How does a small protein grip a greasy patch with a charged rim? This site on a polyketide cyclase/dehydrase exposes leucines and a phenylalanine, bordered by arginines and an aspartate. A binder has to cover the first group without cutting the second off from water or polar partners.

The target: MSTVAVTRLIEAPVVTVWRVFTDLPRRSEWLSTVTRVEMLTRDPFGAGTVWRETRTMADGGEITEEFRVRQCAVPERFVVTSPGIGADYRMTYTFVPVIEGRHRGGTMVTVVQDGHPTEPAGRLLALVFGGLAARTVEGALRRDLDDLAAAA

The starting design, a 90-residue minibinder: DDDIDFDAMDDETVEKIFSRLYRAVIYALFGKDPESANSSLAKSFFKMFESGIETLLEKQKEDPDFDYDLTEEEVKEVLEAVRERLEKMA

Here is the predicted structure of the unmutated complex.
């Protein structure tokens, strides 16, 4: 299992940050790498929500991934999973309001991404390239949180 | 130069090259062999993977407590698959 965590202070109220992030049909409007979103469920965002997201990768290729919300505690936390090839991924987002100090009224957003290899080749890739993979995942997650900060 | 030096690259360049190569390796090894898995850059990445696996096997011989949660047979099977793929790319 590999783990990457990124935290970002966003100068916006937690309700605003949550609403922007979880308005899934509009993610392609503010996430710089997302070109298309397809909702597979119709209910409001919550446990059981499923969507697909197409991203332009840094190499110019596209990848489409499917996400499922496993847990949702509005407006504080949600957990999503995404099956991969050779590994399963789990992302935990937490939204903590800043209640004192000069950043009062802002939100600390943390994402923790866990990868769990499901095949021997995937585990060996994680062992051999884990530090490099973590560097690239951290960069991608930070870019998303920077985009969120700009949109919120 | 056949070797990729990720430490010499900025983060954007690393992300671009690694994400393409990681997907190419995953797809080739799990039977979903896209065209991108046959580039000379992909060949270099497979060589790095081969060397990394060989290093893990040497560490296990020198330190039996070194645990990658795989049997030696599982590691060797993956190494063989990587080597076969490299031969096809030659």
């Amino acid at each position: 299992m590999s783990t990457v965590a990124v935290t970002r202070l966003i100068e916006a109220p937690v309700v605003t940050v949550w609403r922007v992030f979880t308005d899934l049909p509009r993610r392609s409007e503010w996430l710089s790498t997302v070109t298309r979103v397809e909702m597979l469920t119709r209910d409001p965002f919550g446990a059981g929500t499923v969507w697909r997201e197409t991203r332009t990768m840094a190499d110019g290729g596209e990848i489409t991934e499917e996400f499922r919300v496993r847990q949702c505690a509005v407006p504080e936390r949600f957990v999503v999973t995404s099956p991969g090839i050779g590994a399963d991924y789990r992302m935990t987002y937490t939204f903590v309001p800043v209640i004192e100090g000069r950043h009062r009224g802002g939100t600390m957003v943390t994402v923790v991404q866990d990868g769990h290899p499901t095949e021997p080749a995937g585990r060996l890739l994680a062992l051999v390239f884990g530090g490099l993979a973590a560097r690239t995942v951290e960069g991608a997650l930070r870019r998303d949180l920077d985009d969120l900060a700009a949109a919120a | 130069d056949d070797d990729i030096d990720f430490d010499a690259m900025d983060d954007e360049t690393v992300e671009k090259i690694f994400s393409r190569l990681y997907r190419a390796v995953i797809y080739a090894l799990f039977g979903k062999d896209p065209e991108s898995a046959n580039s000379s850059l992909a060949k270099s990445f497979f060589k790095m993977f081969e060397s990394g696996i060989e290093t893990l096997l040497e560490k296990q011989k020198e330190d039996p407590d070194f645990d990658y949660d795989l049997t030696e047979e599982e590691v060797k099977e993956v190494l063989e698959a990587v080597r076969e793929r490299l031969e096809k790319m030659a």

All structures and outcomes here come from computation, not experiment.

The binder's first helix runs from target R135 and R143, past D59, to I85. Its second helix meets target L124 through F129, and its third sits against P120, A121 and L124. Each candidate changes the reference, meaning the best binder design so far, and is compared with it.

## Positions 19, 56 and 75

How would S to R at position 19, L to T at position 56 and V to H at position 75 alter the interaction? Binder S19 grazes target A58 and D59, L56 rests on L127, and V75 on L124.

They are predicted to weaken it greatly, and no reliable complex emerges. Polar groups against two target leucines may be costly, though any of the three changes could be responsible.

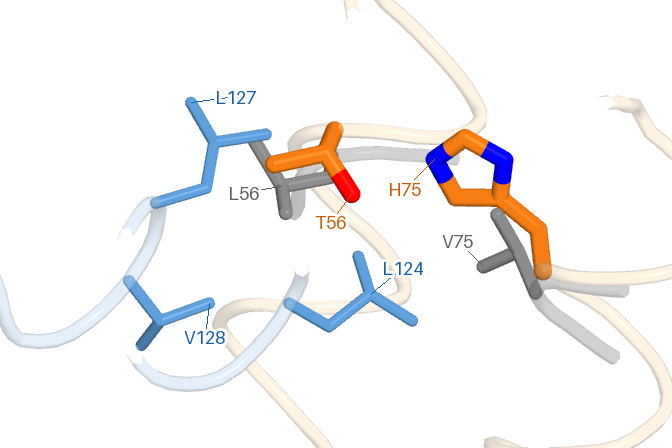
L to T at position 56 and V to H at position 75, with old side chains gray, new ones orange, and target L124, L127 and V128 blue. These views use one predicted model apiece and draw its polar contacts as dashes; some don't hold up in repeat predictions, and the text doesn't count them.

## Positions 20 and 56

Binder R20 forms a salt bridge with target D59, and L56 touches L127. Is a candidate with R to K at position 20 and L to P at position 56 a poorer binder?

Yes, it is predicted to be far poorer, with no dependable placement on the target. Lysine keeps the charge, so suspicion falls on proline, which lacks the backbone hydrogen bond donor that helix 2 needs.

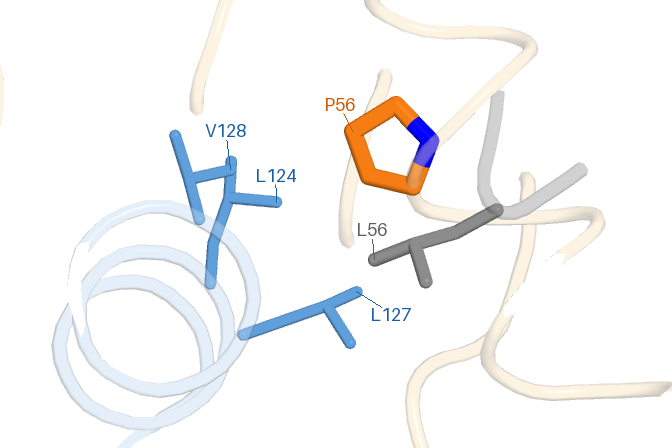
L to P at position 56, beside target L124, L127 and V128.

## Positions 26, 56 and 70

Binder I26 meets target I85 and L125, L56 meets L127, and L70 meets P120, R123 and L124. With I to F at position 26, L to K at position 56 and L to I at position 70, would binding suffer?

Yes, predicted binding suffers. F26 additionally reaches target G86, K56 keeps L127, and I70 loses R123, which gains polar contacts with binder D69 and E74. The ring may fit awkwardly, but the contacts give no clear explanation.

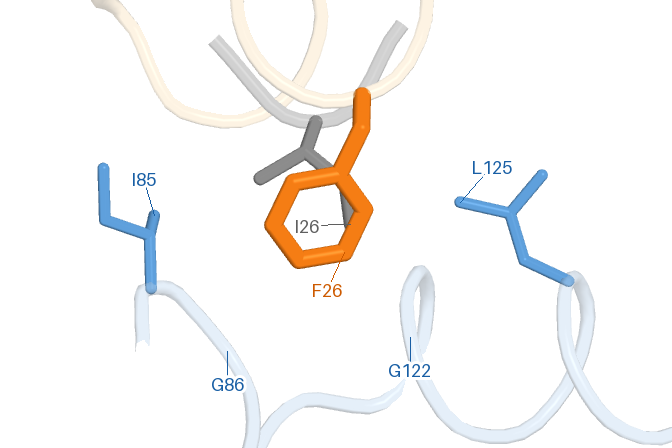
I to F at position 26, near target I85, G86 and L125.

## Positions 14 and 32

In which direction do V to F at position 14 and K to I at position 32 push binding? Binder V14 leans on target R135, while K32, in a loop, has no lasting contact.

Upward, by prediction, and this candidate becomes the reference. F14 covers target L132 as well as R135, and I32 reaches I85. Binder Y22 also gains target A133, while E15 loses T136. Extra nonpolar coverage at both ends of helix 1 probably helps, though neither change is tested alone.

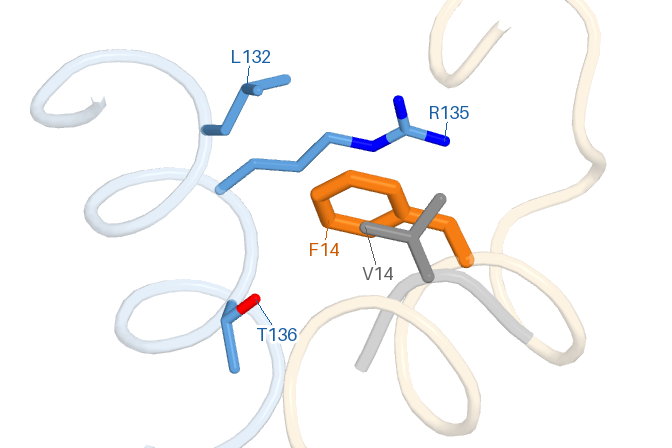
V to F at position 14, with target L132, R135 and T136.

## Positions 62 and 69

Binder E62, in helix 2, has no steady partner, and D69 now only brushes target R123. What would E to A at position 62 and D to G at position 69 do to the interaction?

They likely wouldn't change its modelled strength, so the reference stays. Neither new residue engages the target, suggesting that the two acids contribute little.

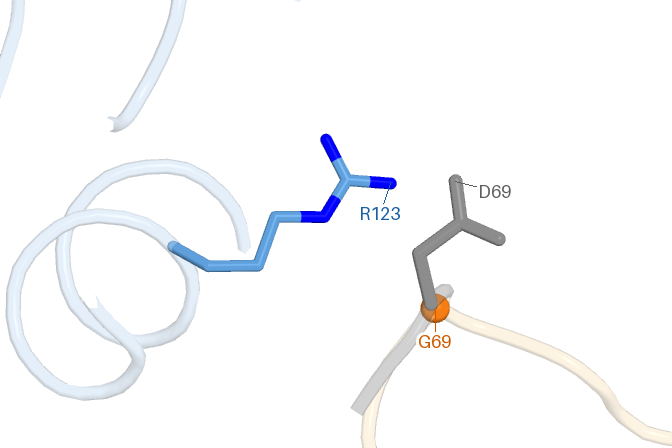
D to G at position 69, near target R123.

## Positions 19, 29 and 78

Do S to N at position 19, L to I at position 29 and V to Y at position 78 make a poorer binder? Binder S19 skims target T136, L29 skims A121 and L125, and V78 nestles against P120, A121 and L124.

Yes, a much poorer one is predicted, without a convincing bound arrangement. Tyrosine may be too large for the place where helix 3 meets the target, although the other changes could contribute.

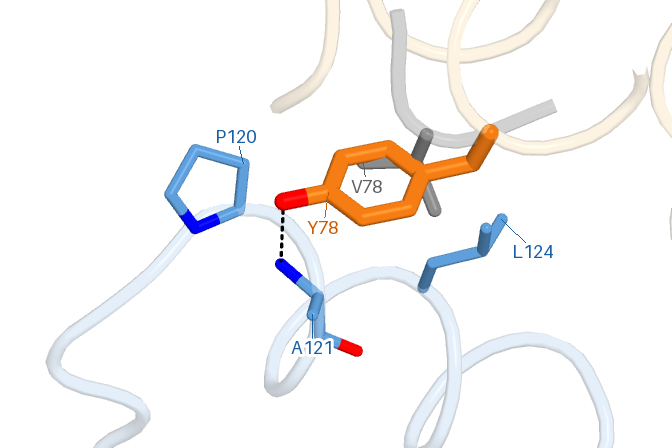
V to Y at position 78, beside target P120, A121 and L124.

## Positions 9, 19 and 74

Binder M9 and S19 lightly touch target R135 and T136, respectively, and E74 lies against P120. If we made M to E at position 9, S to K at position 19 and E to M at position 74, would binding suffer?

Yes, computed binding suffers badly, leaving no trustworthy contacts to inspect. A long, positive side chain at 19 again accompanies a large loss, which hints at limited room without proving it.

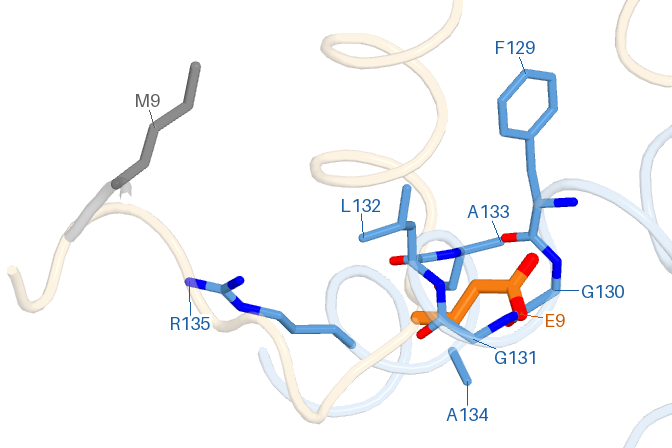
M to E at position 9, overlaid on the reference's pose near target L132 and R135.

## Positions 20 and 69

Which way do R to S at position 20 and D to G at position 69 move binding? Binder R20 lies against target D59, and D69 grazes R123.

Nowhere; predicted binding stays put, and neither change is kept. S20 touches D59 and hydrogen bonds to it, while G69 still grazes R123. A small hydroxyl can apparently stand in for this arginine.

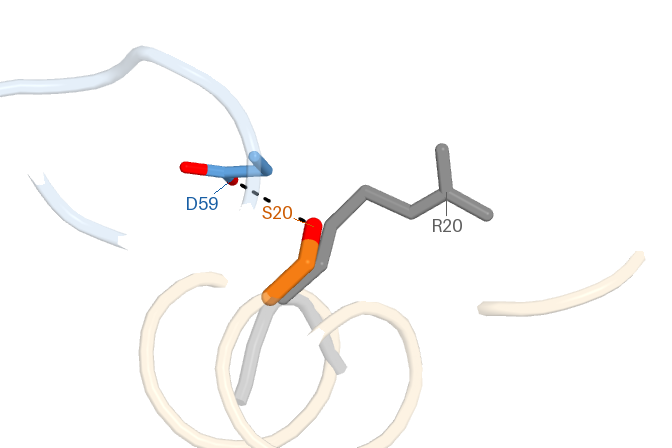
R to S at position 20, next to target D59.

## Positions 45 and 49

In helix 2, binder F45 touches target F129, while F49 spans L124, L125, V128 and F129. How would F to Y at position 45 and F to N at position 49 affect the interaction?

They are expected to weaken it severely, and the binder finds no well-defined seat. The likelier cause is asparagine, which is too small and polar to replace a ring amid four hydrophobic residues, but the added hydroxyl at 45 may also matter.

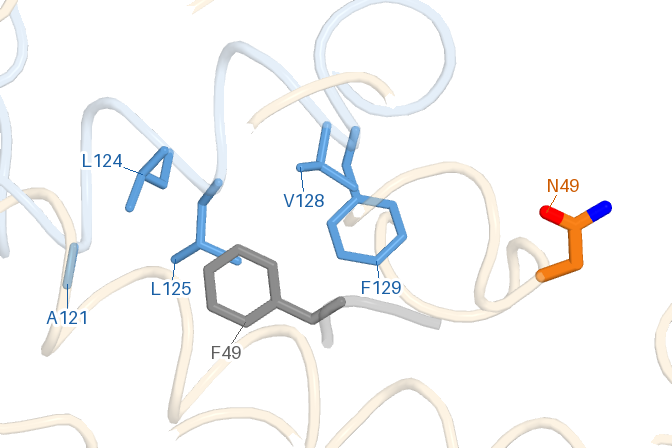
F to N at position 49, overlaid on the reference's pose with target L124, L125, V128 and F129.

## Positions 15, 16 and 23

Binder E15 and R23 form salt bridges with target R143 and D59, respectively, and K16 touches A58. Is the binder poorer with E to I at position 15, K to Q at position 16 and R to K at position 23?

Yes, it is predicted to be poorer. I15 meets target G139, Q16 adds a hydrogen bond to the A58 backbone, and K23 turns toward I63 and pairs with E65. Binder R20 now bridges to target D59, yet these gains seemingly fail to repay the two original charge pairs.

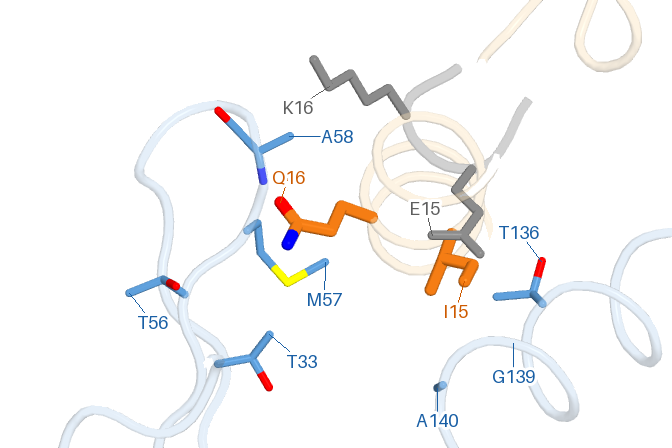
E to I at position 15 and K to Q at position 16, near target A58, T136 and G139.

## Positions 26 and 69

Would binding suffer from I to V at position 26 and D to G at position 69? Binder I26 rests on target I85, and D69 just reaches R123.

No, it is predicted to hold steady, and the reference stands. V26 keeps I85 and G69 stays marginal, while binder L29 gains target L125 and Y22 loses A133. A smaller branched side chain seems sufficient at 26.

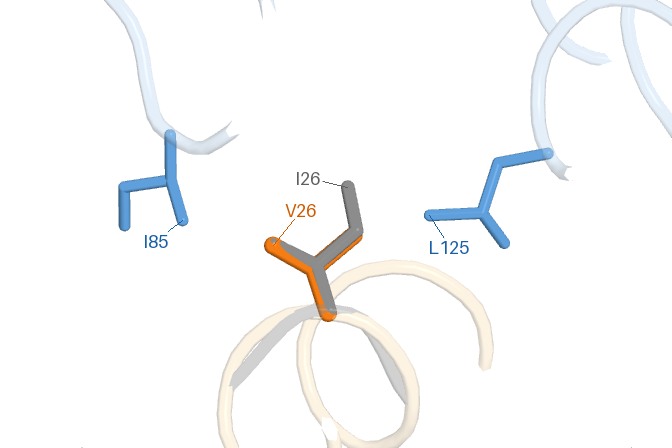
I to V at position 26, with target I85 and L125.

## Positions 21 and 70

Binder L21, in helix 1, has no regular target contact, while loop residue L70 touches target P120, R123 and L124. Where do L to G at position 21 and L to V at position 70 push binding?

Predicted binding goes up, and both changes enter the reference. G21 stays out of contact, and V70 keeps P120 and R123. Binder D69 gains a salt bridge and a backbone hydrogen bond with target R123, L29 gains L125, and Y22 loses A133. Smaller side chains may let their neighbors settle differently, since their own contacts do not explain the gain.

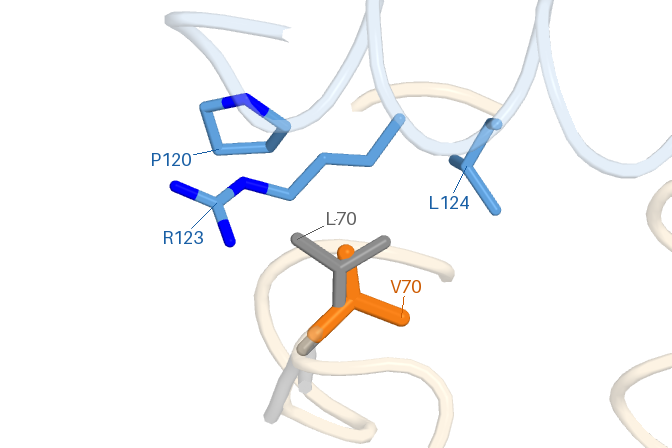
L to V at position 70, beside target P120, R123 and L124.

## Positions 19, 34 and 56

How would the interaction respond to S to T at position 19, P to Y at position 34 and L to K at position 56? Binder S19 brushes target M57 and D59, loop residue P34 has no steady partner, and L56 touches L127.

It is predicted to strengthen, making this the reference. T19 sits against target D59 and Y34 hydrogen bonds to it, while K56 retains L127, presumably through its hydrocarbon stem. Binder I26 gains target L125, R20 eases off D59, and D69 loses its salt bridge. New partners for D59 plausibly help, but the credit cannot be divided.

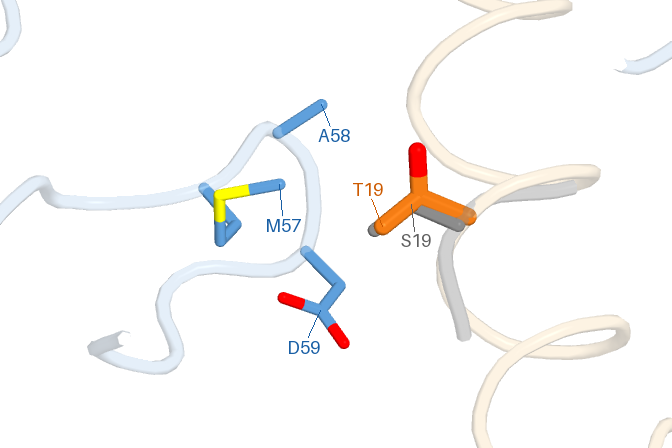
S to T at position 19, near target M57, A58 and D59.

## Positions 14 and 26

Binder F14 covers target L132, R135 and T136, and I26 touches I85 and L125. Is a candidate with F to E at position 14 and I to Y at position 26 a poorer binder?

Yes, the prediction is a poorer binder. E14 forms a salt bridge with R135, and Y26 keeps L125 and hydrogen bonds to the I85 backbone. However, binder F18, R23 and Y27 lose their packing against target T136, M57 and I85, respectively. The new polar bonds probably cannot offset the lost nonpolar contact.

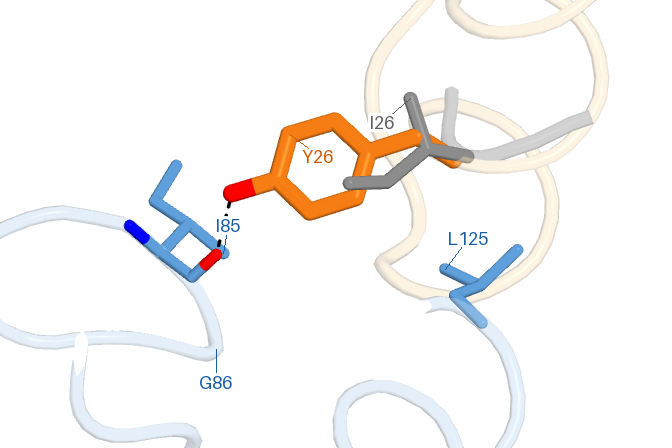
I to Y at position 26, with target I85, G86 and L125.

## Positions 53 and 75

Binder I53 and V75 both press on target L124. If we made I to V at position 53 and V to I at position 75, would binding suffer?

No, modelled binding holds level, and the reference is unchanged. Both still touch L124, and binder D69 regains its salt bridge with target R123. This leucine seems to tolerate a small redistribution of hydrophobic bulk.

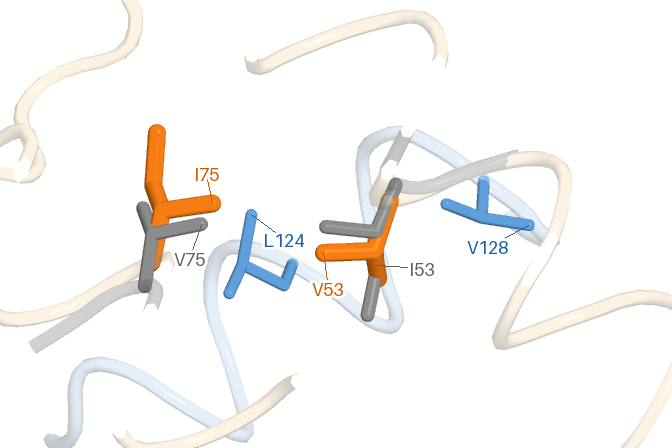
I to V at position 53 and V to I at position 75, beside target L124 and V128.

## Positions 69 and 75

In which direction do D to G at position 69 and V to I at position 75 take binding? Binder D69 touches target R123 and makes a backbone hydrogen bond to it, while V75 meets L124.

Neither way, by prediction, so the changes are dropped. I75 keeps L124, and G69 retains only a glancing contact with R123, suggesting that this loop contact is dispensable.

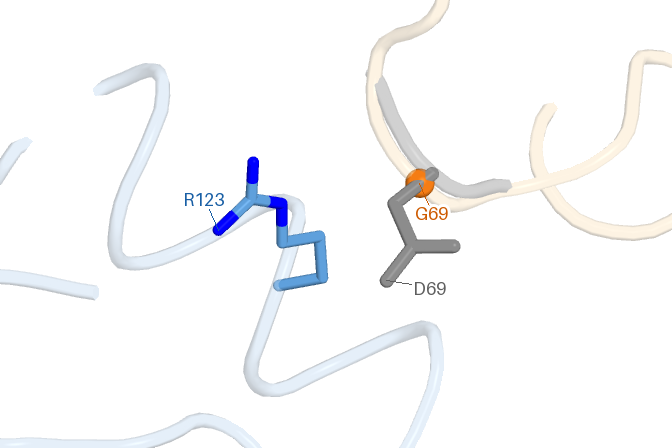
D to G at position 69, beside target R123.

## Positions 20 and 69 again

Binder R20 now only skims target D59, while D69 lies against R123 with its backbone hydrogen bond. How would R to S at position 20 and D to G at position 69 change the interaction here?

They likely wouldn't change its predicted strength, and neither is adopted. S20 touches D59, and G69 keeps the hydrogen bond, which needs no side chain.

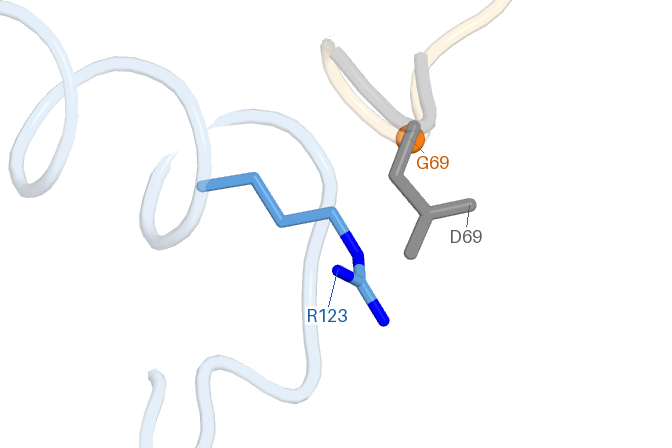
D to G at position 69, with target R123.

## What does this target want?

The best design carries V to F at position 14, S to T at position 19, L to G at position 21, K to I at position 32, P to Y at position 34, L to K at position 56 and L to V at position 70. It is predicted to bind far better than the start, with a confidently modelled interface.

Its sequence: DDDIDFDAMDDETFEKIFTRGYRAVIYALFGIDYESANSSLAKSFFKMFESGIETKLEKQKEDPDFDYDVTEEEVKEVLEAVRERLEKMA

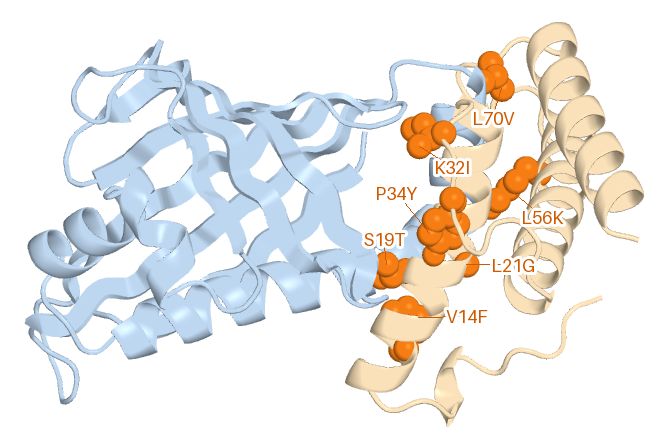
The whole final complex, with the target pale blue, the binder pale orange and side chains that differ from the start as orange spheres.

The predictions favor a broad hydrophobic center, with binder aromatics F18, Y22, F45 and F49 around target F129, and F14 extending over L132 and R135. They favor branched aliphatic residues at binder positions 26 and 32 beside target I85, and at 53, 70, 75 and 78 around L124. At the rim, they favor binder E15 paired with target R143, and R23, T19 and Y34 around D59. Binder positions 20 and 69 look forgiving, and 56 accepts leucine or lysine.

Because the changes come in groups, the warnings are inferences. The predictions argue against polar replacements at binder positions 14, 49 and 75, aromatic rings at 26 and 78, long positive side chains at 19, proline within helix 2, and giving up the charge pairs made by E15 and R23.